Researcher: The target is an SDR family NAD(P)-dependent oxidoreductase from Actinomycetes.

Target sequence: MFGIRHALPVMIERGGGAIINTMTSEVWLGEDVRVGYQTAKSGLIGLSRHTATRGGRHGVRCNLVAPGFTLTGSAVLNTTKEYRAQMLSEVRSTRLGAPEDTAALIAFLMSDDGAWINGQTILIDGGANLH

Starting minibinder: MEDDELRAVRFRLPRGDLSEDDYLILFDRVDNPDELELYRAIVKGVLEHLRGRVRHVTFRFDDDGLELEIEI

Computed backbone of the complex, before any changes:
Amino acid sequence: MFGIRHALPVMIERGGGAIINTMTSEVWLGEDVRVGYQTAKSGLIGLSRHTATRGGRHGVRCNLVAPGFTLTGSAVLNTTKEYRAQMLSEVRSTRLGAPEDTAALIAFLMSDDGAWINGQTILIDGGANLH
Amino acid sequence: MEDDELRAVRFRLPRGDLSEDDYLILFDRVDNPDELELYRAIVKGVLEHLRGRVRHVTFRFDDDGLELEIEI
């Protein structure tokens, strides 16, 4: 009984809400982020757009968030400084991402502050990928 | 497999952080420890940002990834 299709009718009945999906499966293993985004992206983008289309007039918003390479304690322990320097060279920022960057965006999108954002795919990757 | 959709666990939370049991239930099928740490940190950060602004948040992890729902 799970998945975005099963949640939407319940949320409509409850009078609305906000859904955020993430594409985090390749974010921090050193894989090519652009390849990972392309492989997973079309299915989740389509689902998020469909959900926004069906739910929007009933007060349900749905957006997709795609983090780039994100530093956790585990990522620091499991990568070399040379690898992290390469990742840094690929972003348009002075630093690599932190989980707090993604959390802040998600919280914003889910709150009333994000009320006019629906059906969007938002890369939060320091500008590593421009689309 | 018969339980492909069961990674999605719907539960209600108070305004505090998830318990360790809640995290284990939510992410029981996440095998990559780096991915697990990222998801936990994201959930913790979302709760911190939403504290005092919402009464309940529901988290679900399923085949589509981490999904968050709020009740304001």

Modeller: The structures and the direction of each binding change are computational predictions, unconfirmed by measurement.

Researcher: What do Glu35→Ser and Glu37→Lys do in the binder's second helix?

Modeller: They are expected to reduce affinity, so the starting sequence remains the working design. Glu35 rests against target Trp28, while Glu37 hydrogen-bonds to the backbone of target Gly73 and Ser74. Lysine cannot accept hydrogen bonds as a carboxylate does, which may matter, but the mutant cannot be placed reliably.

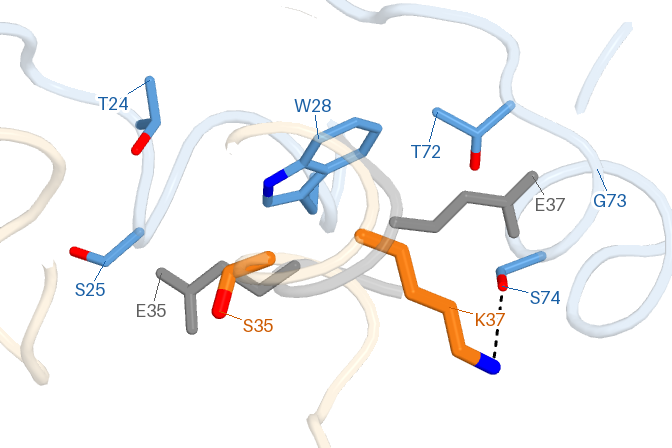
Glu37→Lys and Glu35→Ser, with old side chains gray, new ones orange, and target residues including Trp28, Gly73 and Ser74 blue. Dashes in these pictures mark polar contacts in a single prediction; the description keeps to bonds found in a majority of the models.

Researcher: What about Asn32→Trp in a loop, with Asp34→Leu and His49→Tyr in the second helix?

Modeller: Predicted binding is weaker, and none is kept. Originally, Asn32 grazes target Leu29, Asp34 hydrogen-bonds to target Asn78, and His49 lies against target Ala104 and Ala107. Leucine's side chain cannot make Asp34's bond, but with three replacements and no dependable placement, the cause is uncertain.

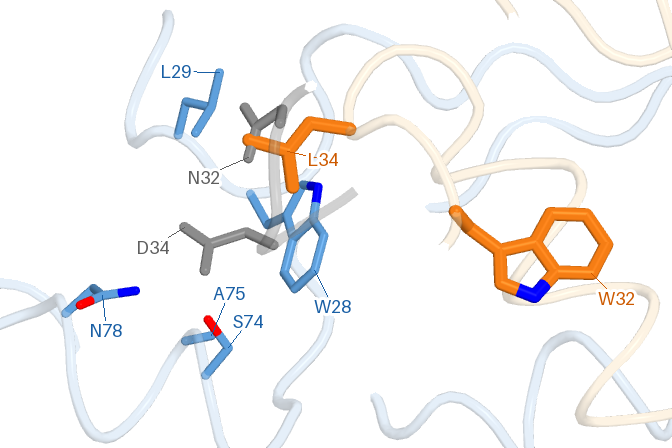
Asp34→Leu and Asn32→Trp, laid onto the earlier design's pose, near target Leu29, Ser74 and Asn78.

Researcher: And Gly65→Ile in the third strand, with Ile72→Pro at the C-terminus?

Modeller: The pair is predicted to boost binding and enters the working design. Gly65 only brushes target Thr22, whereas isoleucine gives target Leu44 a hydrophobic partner, and binder Asp64 switches from that leucine to target Ser25. Position 72 trades a glancing contact with target Asp112 for packing against target Gly16. Either replacement could be responsible.

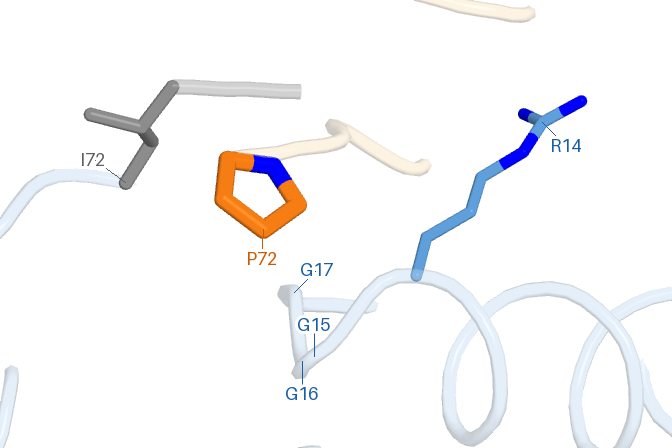
Ile72→Pro beside target Arg14 through Gly17, with the old binder laid onto the new pose.

Researcher: How do Glu67→Gln and Glu71→Thr fare in that strand?

Modeller: They are expected to enhance affinity, and both carry forward. Glu67 touches target Gly3 and Ile19 and bonds to the Ile4 backbone. Gln67 lies against both isoleucines and hydrogen-bonds to target Asn21. Thr71 gives up a salt bridge to target Arg14 but still touches it and adds target Met11. Neutral side chains may suit this partly hydrophobic surface.

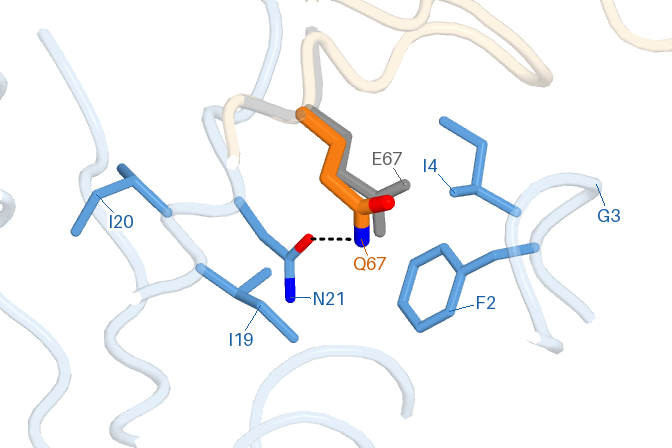
Glu67→Gln among target Ile4, Ile19 and Asn21.

Researcher: What does Leu66→Ile, also in the third strand, do?

Modeller: It is predicted to impair binding severely, so leucine stays. Both residues pair backbone to backbone with target Thr22, but isoleucine lacks a further hydrogen bond from its backbone to that threonine. Branching close to the main chain may make the paired strand fit less comfortably.

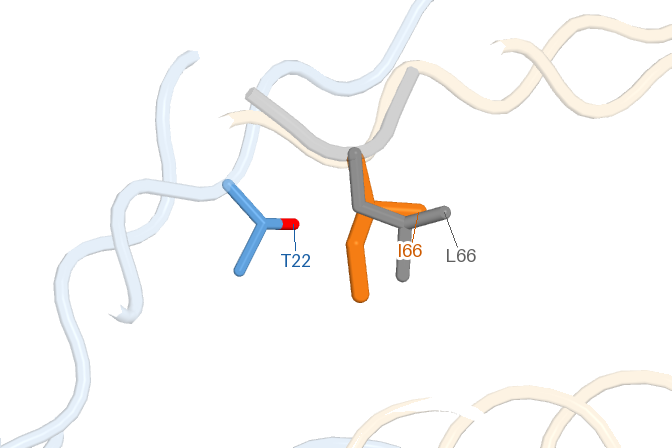
Leu66→Ile next to target Thr22.

Researcher: And Val54→Arg in the second strand?

Modeller: Predicted binding is stronger, and Arg54 joins the working design. Neither residue makes lasting contact with the target. Elsewhere, binder Asp34, Leu50 and Leu68 gain contacts with target Ala75, Met110 and Ile20, respectively, while binder Arg53 loses its bonds to target Ser111 and Asp113. These mixed, indirect changes do not clearly explain the result.

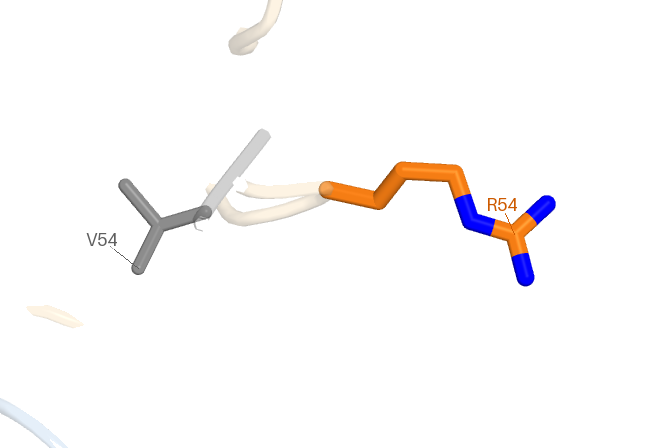
Val54→Arg, with no target residue near enough to draw.

Researcher: What does Leu66→Ile do with Arg54 present?

Modeller: It is again expected to reduce affinity greatly and is dropped. Backbone pairing with target Thr22 persists, and isoleucine even reaches target Thr24. However, binder Leu6 leaves target Phe2, and binder Asp34 loses its bond to target Ala75. Those changes hardly account for so large an effect.

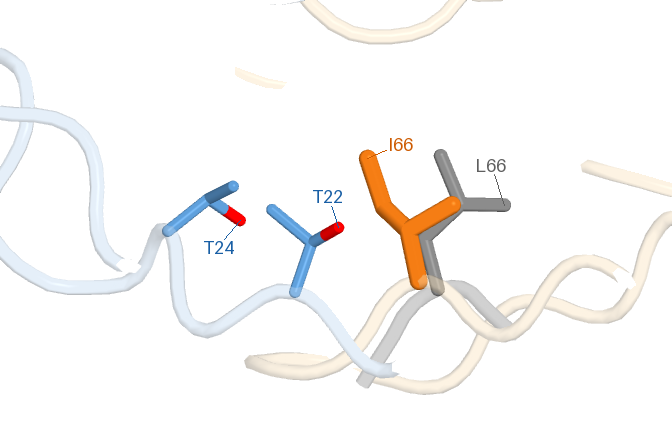
Leu66→Ile with target Thr22 and Thr24.

Researcher: Suppose Leu66→Ile comes with Leu68→Val in the same strand.

Modeller: Predicted binding is about unchanged, and the working design keeps both leucines. Ile66 makes the same contacts as it does alone. Val68 retains backbone pairing with target Ile20 and packing against target Ile106 and Met110, but no longer packs against Ile20. Since Ile66 alone is so costly, the smaller valine appears to compensate, perhaps by giving the strand room to settle.

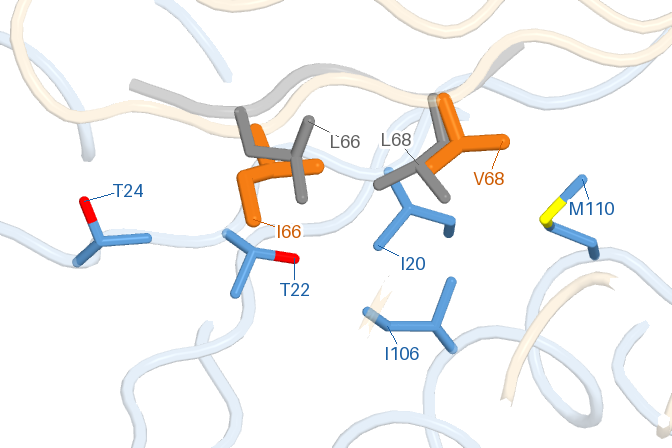
Leu68→Val and Leu66→Ile with target Ile20, Thr22, Thr24, Ile106 and Met110.

Researcher: What about Arg10→Tyr in the first strand, plus Glu35→Asp and Gly45→Leu in the second helix?

Modeller: This mutant is predicted to diminish binding and is set aside. Tyr10 removes a positive charge near target Arg14 but finds no stable partner. Position 35 stays peripheral, skimming target Ser25 and Glu26 instead of Thr24 and Ser25. Leu45 reaches target Pro99, Glu100 and Ala103, where glycine only grazes Ala103. These contacts reveal no clear culprit.

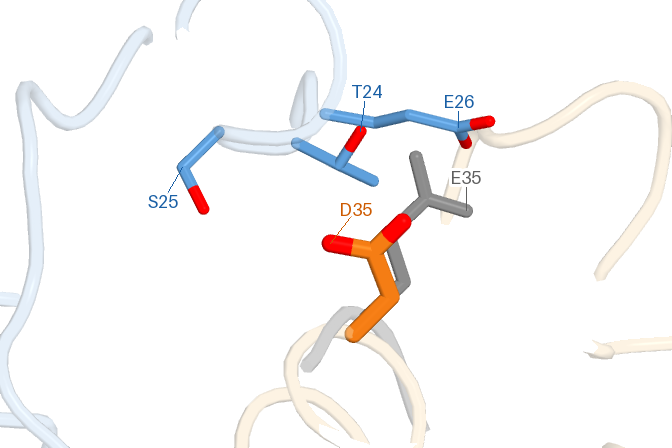
Glu35→Asp near target Thr24, Ser25 and Glu26.

Researcher: How does Leu68→Asp fare in the third strand?

Modeller: Predicted binding is much weaker, so Leu68 remains. Leucine pairs with the backbone of target Ile20 and nestles among target Ile20, Ile106 and Met110. Aspartate holds none of these contacts, and the binder shifts. The likely reason is the cost of burying a charge in a hydrophobic patch.

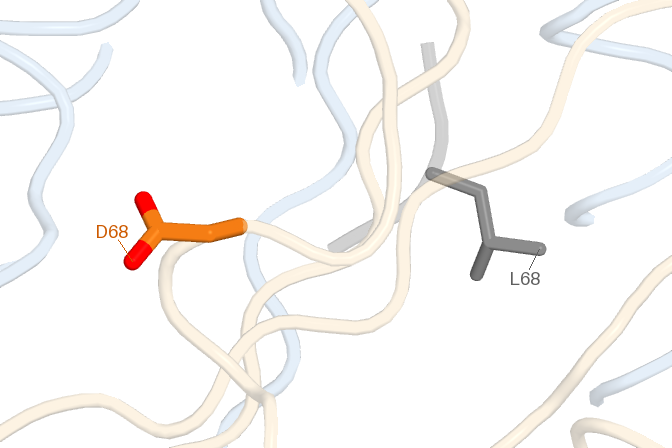
Leu68→Asp, with the old binder laid onto the new pose and no target residue close enough to draw.

Researcher: And Leu38→Ser in the second helix with Ile65→Asp in the third strand?

Modeller: They are predicted to impair binding, and neither is adopted. Leu38 fits against target Trp28, Thr70, Thr72 and Pro99, while serine scarcely reaches the latter two. Asp65 exchanges packing against target Leu44 for a salt bridge to target Lys41, and binder Asp34 loses its hydrogen bonds. The new charge pair apparently cannot repay those losses.

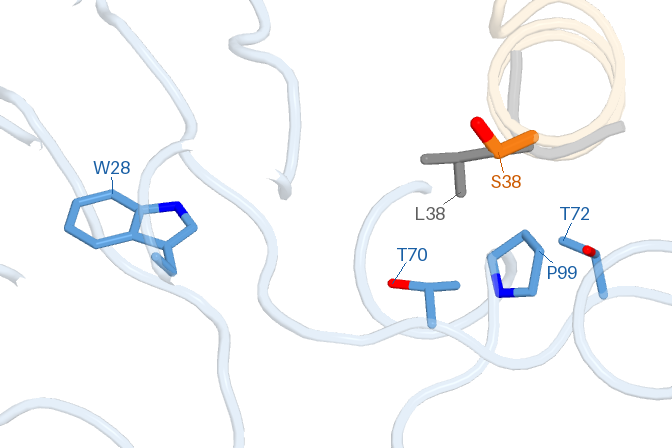
Leu38→Ser among target Trp28, Thr70, Thr72 and Pro99.

Researcher: What happens with Arg55→Lys in the second strand?

Modeller: Expected affinity is much the same, and arginine stays. Arg55 forms a salt bridge with target Asp112, whereas lysine has no persistent contact. That suggests the bridge contributes little, as is common for charge pairs competing with water.

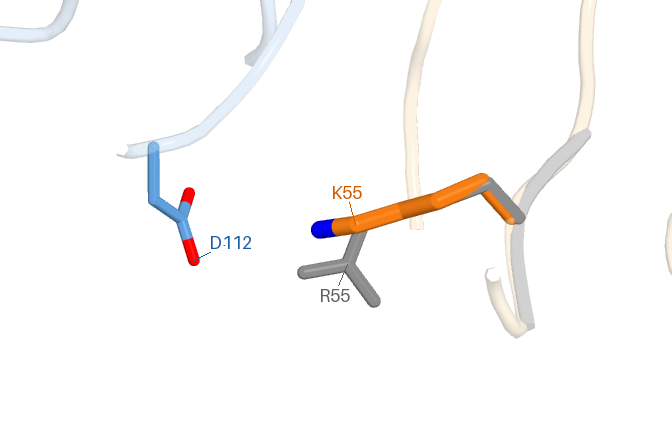
Arg55→Lys near target Asp112.

Researcher: What of Glu37→Ser and Ala41→Val in the second helix?

Modeller: The pair is predicted to diminish binding sharply and is discarded. Ser37 loses glutamate's packing against target Thr72 and its bonds to the backbone of target Gly73 and Ser74. Binder Asp34 also lets go of target Ser74, Ala75 and Asn78. Val41 touches target Pro99, as alanine does. Serine is probably too short to anchor this region, though valine's bulk could contribute.

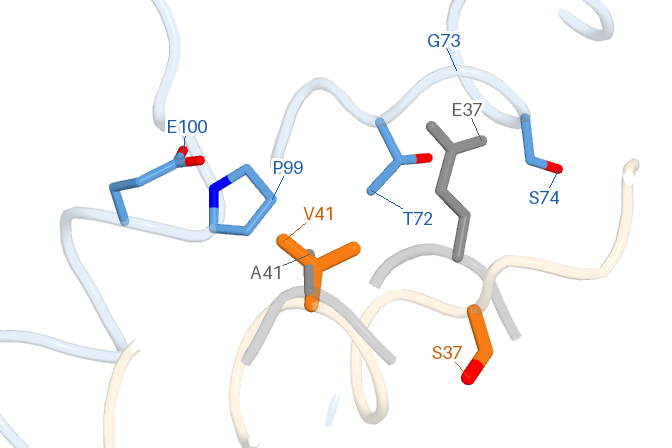
Glu37→Ser and Ala41→Val with target Thr72, Gly73, Ser74 and Pro99.

Researcher: And Tyr39→Phe in that helix, with Asp63→Leu in a loop?

Modeller: Predicted binding holds about level, so the working design stands. Phe39 sits against target Thr24, which tyrosine only brushes, and Leu63 reaches target Met1, whereas aspartate has no regular partner. The added nonpolar contact brings no evident net benefit.

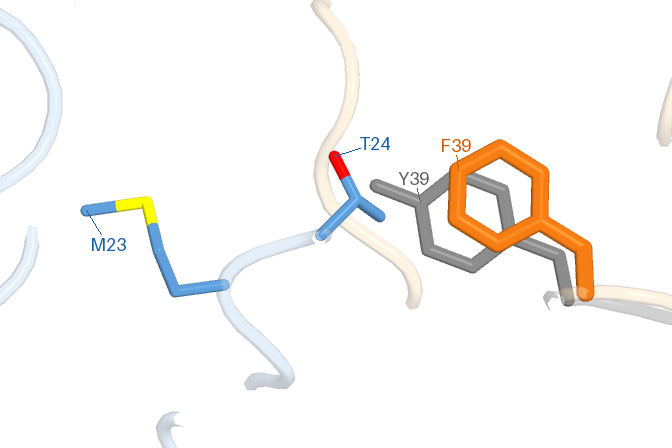
Tyr39→Phe beside target Met23 and Thr24.

Researcher: How about Leu38→Glu in the second helix and Glu69→Asp in the third strand?

Modeller: They are expected to reduce affinity greatly, and both are dropped. The binder adopts a different pose, with Glu38 hydrogen-bonding to target Ser25 and giving up leucine's contacts with target Trp28, Thr70 and Pro99. The shorter Asp69 loses target Met11. Along with the Ser38 mutant, this suggests position 38 needs hydrophobic bulk, although neither mutant isolates it.

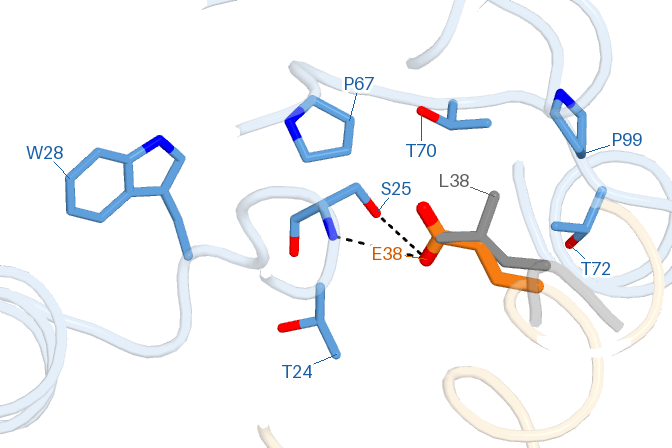
Leu38→Glu with target Ser25, Trp28, Thr70, Thr72 and Pro99.

Researcher: What do Arg10→Leu in the first strand and Gln67→Gly in the third do?

Modeller: Predicted binding is far weaker, so neither carries forward. Leu10 removes the like charge near target Arg14 without establishing a contact. Gly67 forfeits glutamine's packing against target Ile4 and Ile19 and its bond to target Asn21. Glycine also tends to destabilize strands, making it the likelier cause, though its effect is not separated.

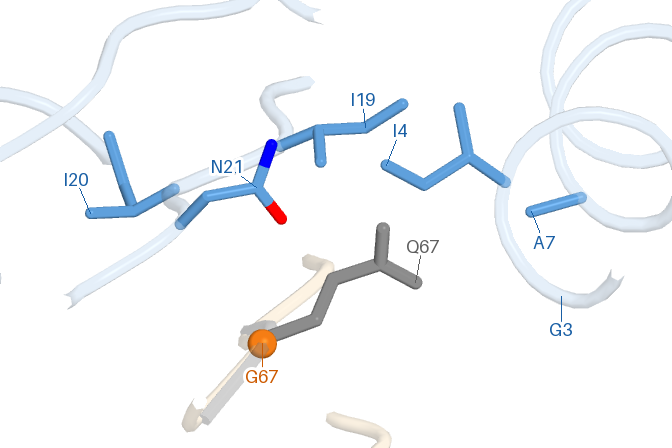
Gln67→Gly near target Ile4, Ile19, Ile20 and Asn21.

Researcher: And Gly45→Met in the second helix?

Modeller: It is predicted to leave binding essentially unchanged, and glycine stays. Methionine extends to target Pro99 and Glu100, where glycine merely skims target Ala103, but binder Leu68 stops packing against target Ile20. There seems to be room for a larger side chain, with little to gain from it.

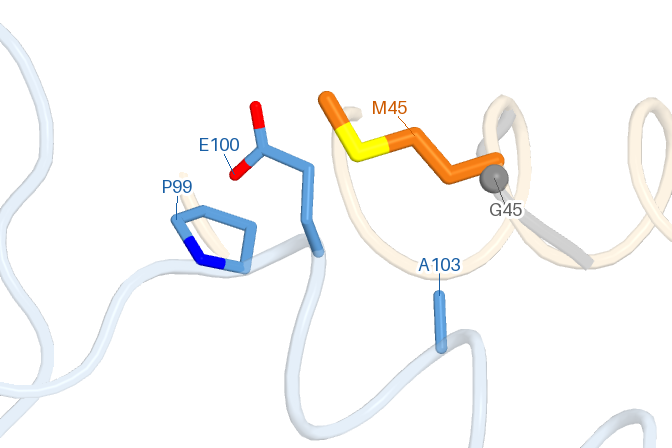
Gly45→Met with target Pro99, Glu100 and Ala103.

Researcher: What about His49→Arg in the second helix, with Ile70→Val and Thr71→Ser in the third strand?

Modeller: This mutant is predicted to improve binding and becomes the working design. Arg49 keeps histidine's contacts with target Ala104 and Ala107. Val70 preserves backbone pairing with target Ala18 and packing against target Met110. Ser71 still touches target Met11 and Arg14 and adds a hydrogen bond to that arginine. Binder His56 and Phe61 also gain contacts with target Arg14 and Thr24, respectively. The new bond may help, but no single replacement can take the credit.

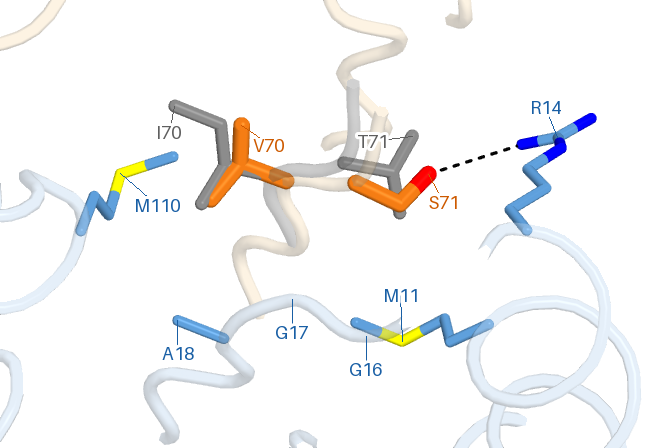
Ile70→Val and Thr71→Ser with target Met11, Arg14, Ala18 and Met110.

Researcher: Which design is best overall?

Modeller: That one, with predicted binding far stronger than at the start and a confidently modelled interface. It carries His49→Arg, Val54→Arg, Gly65→Ile, Glu67→Gln, Ile70→Val, Glu71→Ser and Ile72→Pro.

Final sequence: MEDDELRAVRFRLPRGDLSEDDYLILFDRVDNPDELELYRAIVKGVLERLRGRRRHVTFRFDDDILQLEVSP

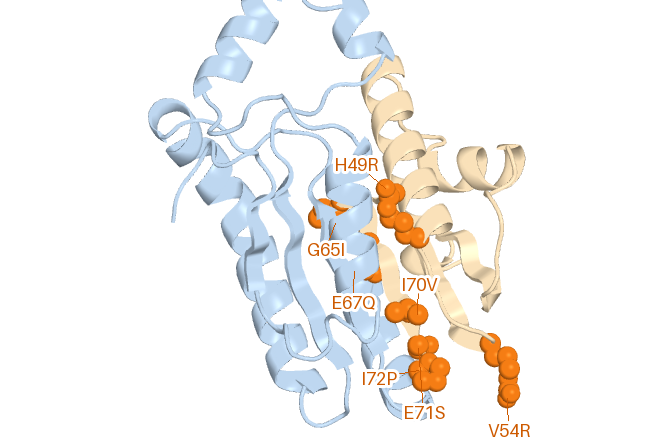
The final complex, with the target pale blue, the binder pale orange, and side chains that differ from the start as orange spheres.

Researcher: What does this target want from a binder?

Modeller: The predictions favor a strand that pairs with the backbone of target Ala18, Ile20 and Thr22. On the binder, they favor leucine at 66, hydrophobic residues at 68 and 70 facing target Met110, and isoleucine at 65 against target Leu44. Neutral polar residues appear to suit 67 and 71, though the support at 65, 67 and 71 comes from combined replacements.

In the binder's second helix, they favor Asp34 and Glu37 hydrogen-bonding to the target's Gly73 to Asn78 stretch, with Leu38 against target Thr70, Thr72 and Pro99. Binder Ala41, Ile42 and Val46 continue that nonpolar face along the target helix from Pro99 to Ile106.

The predictions argue against aspartate at binder position 68, and against isoleucine at 66 while 68 remains leucine. Less directly, they disfavor glycine at 67, polar residues at 38, and removing the carboxylates at 34 and 37. Extra contacts at 39, 45 and 63 bring no predicted gain in these mutants.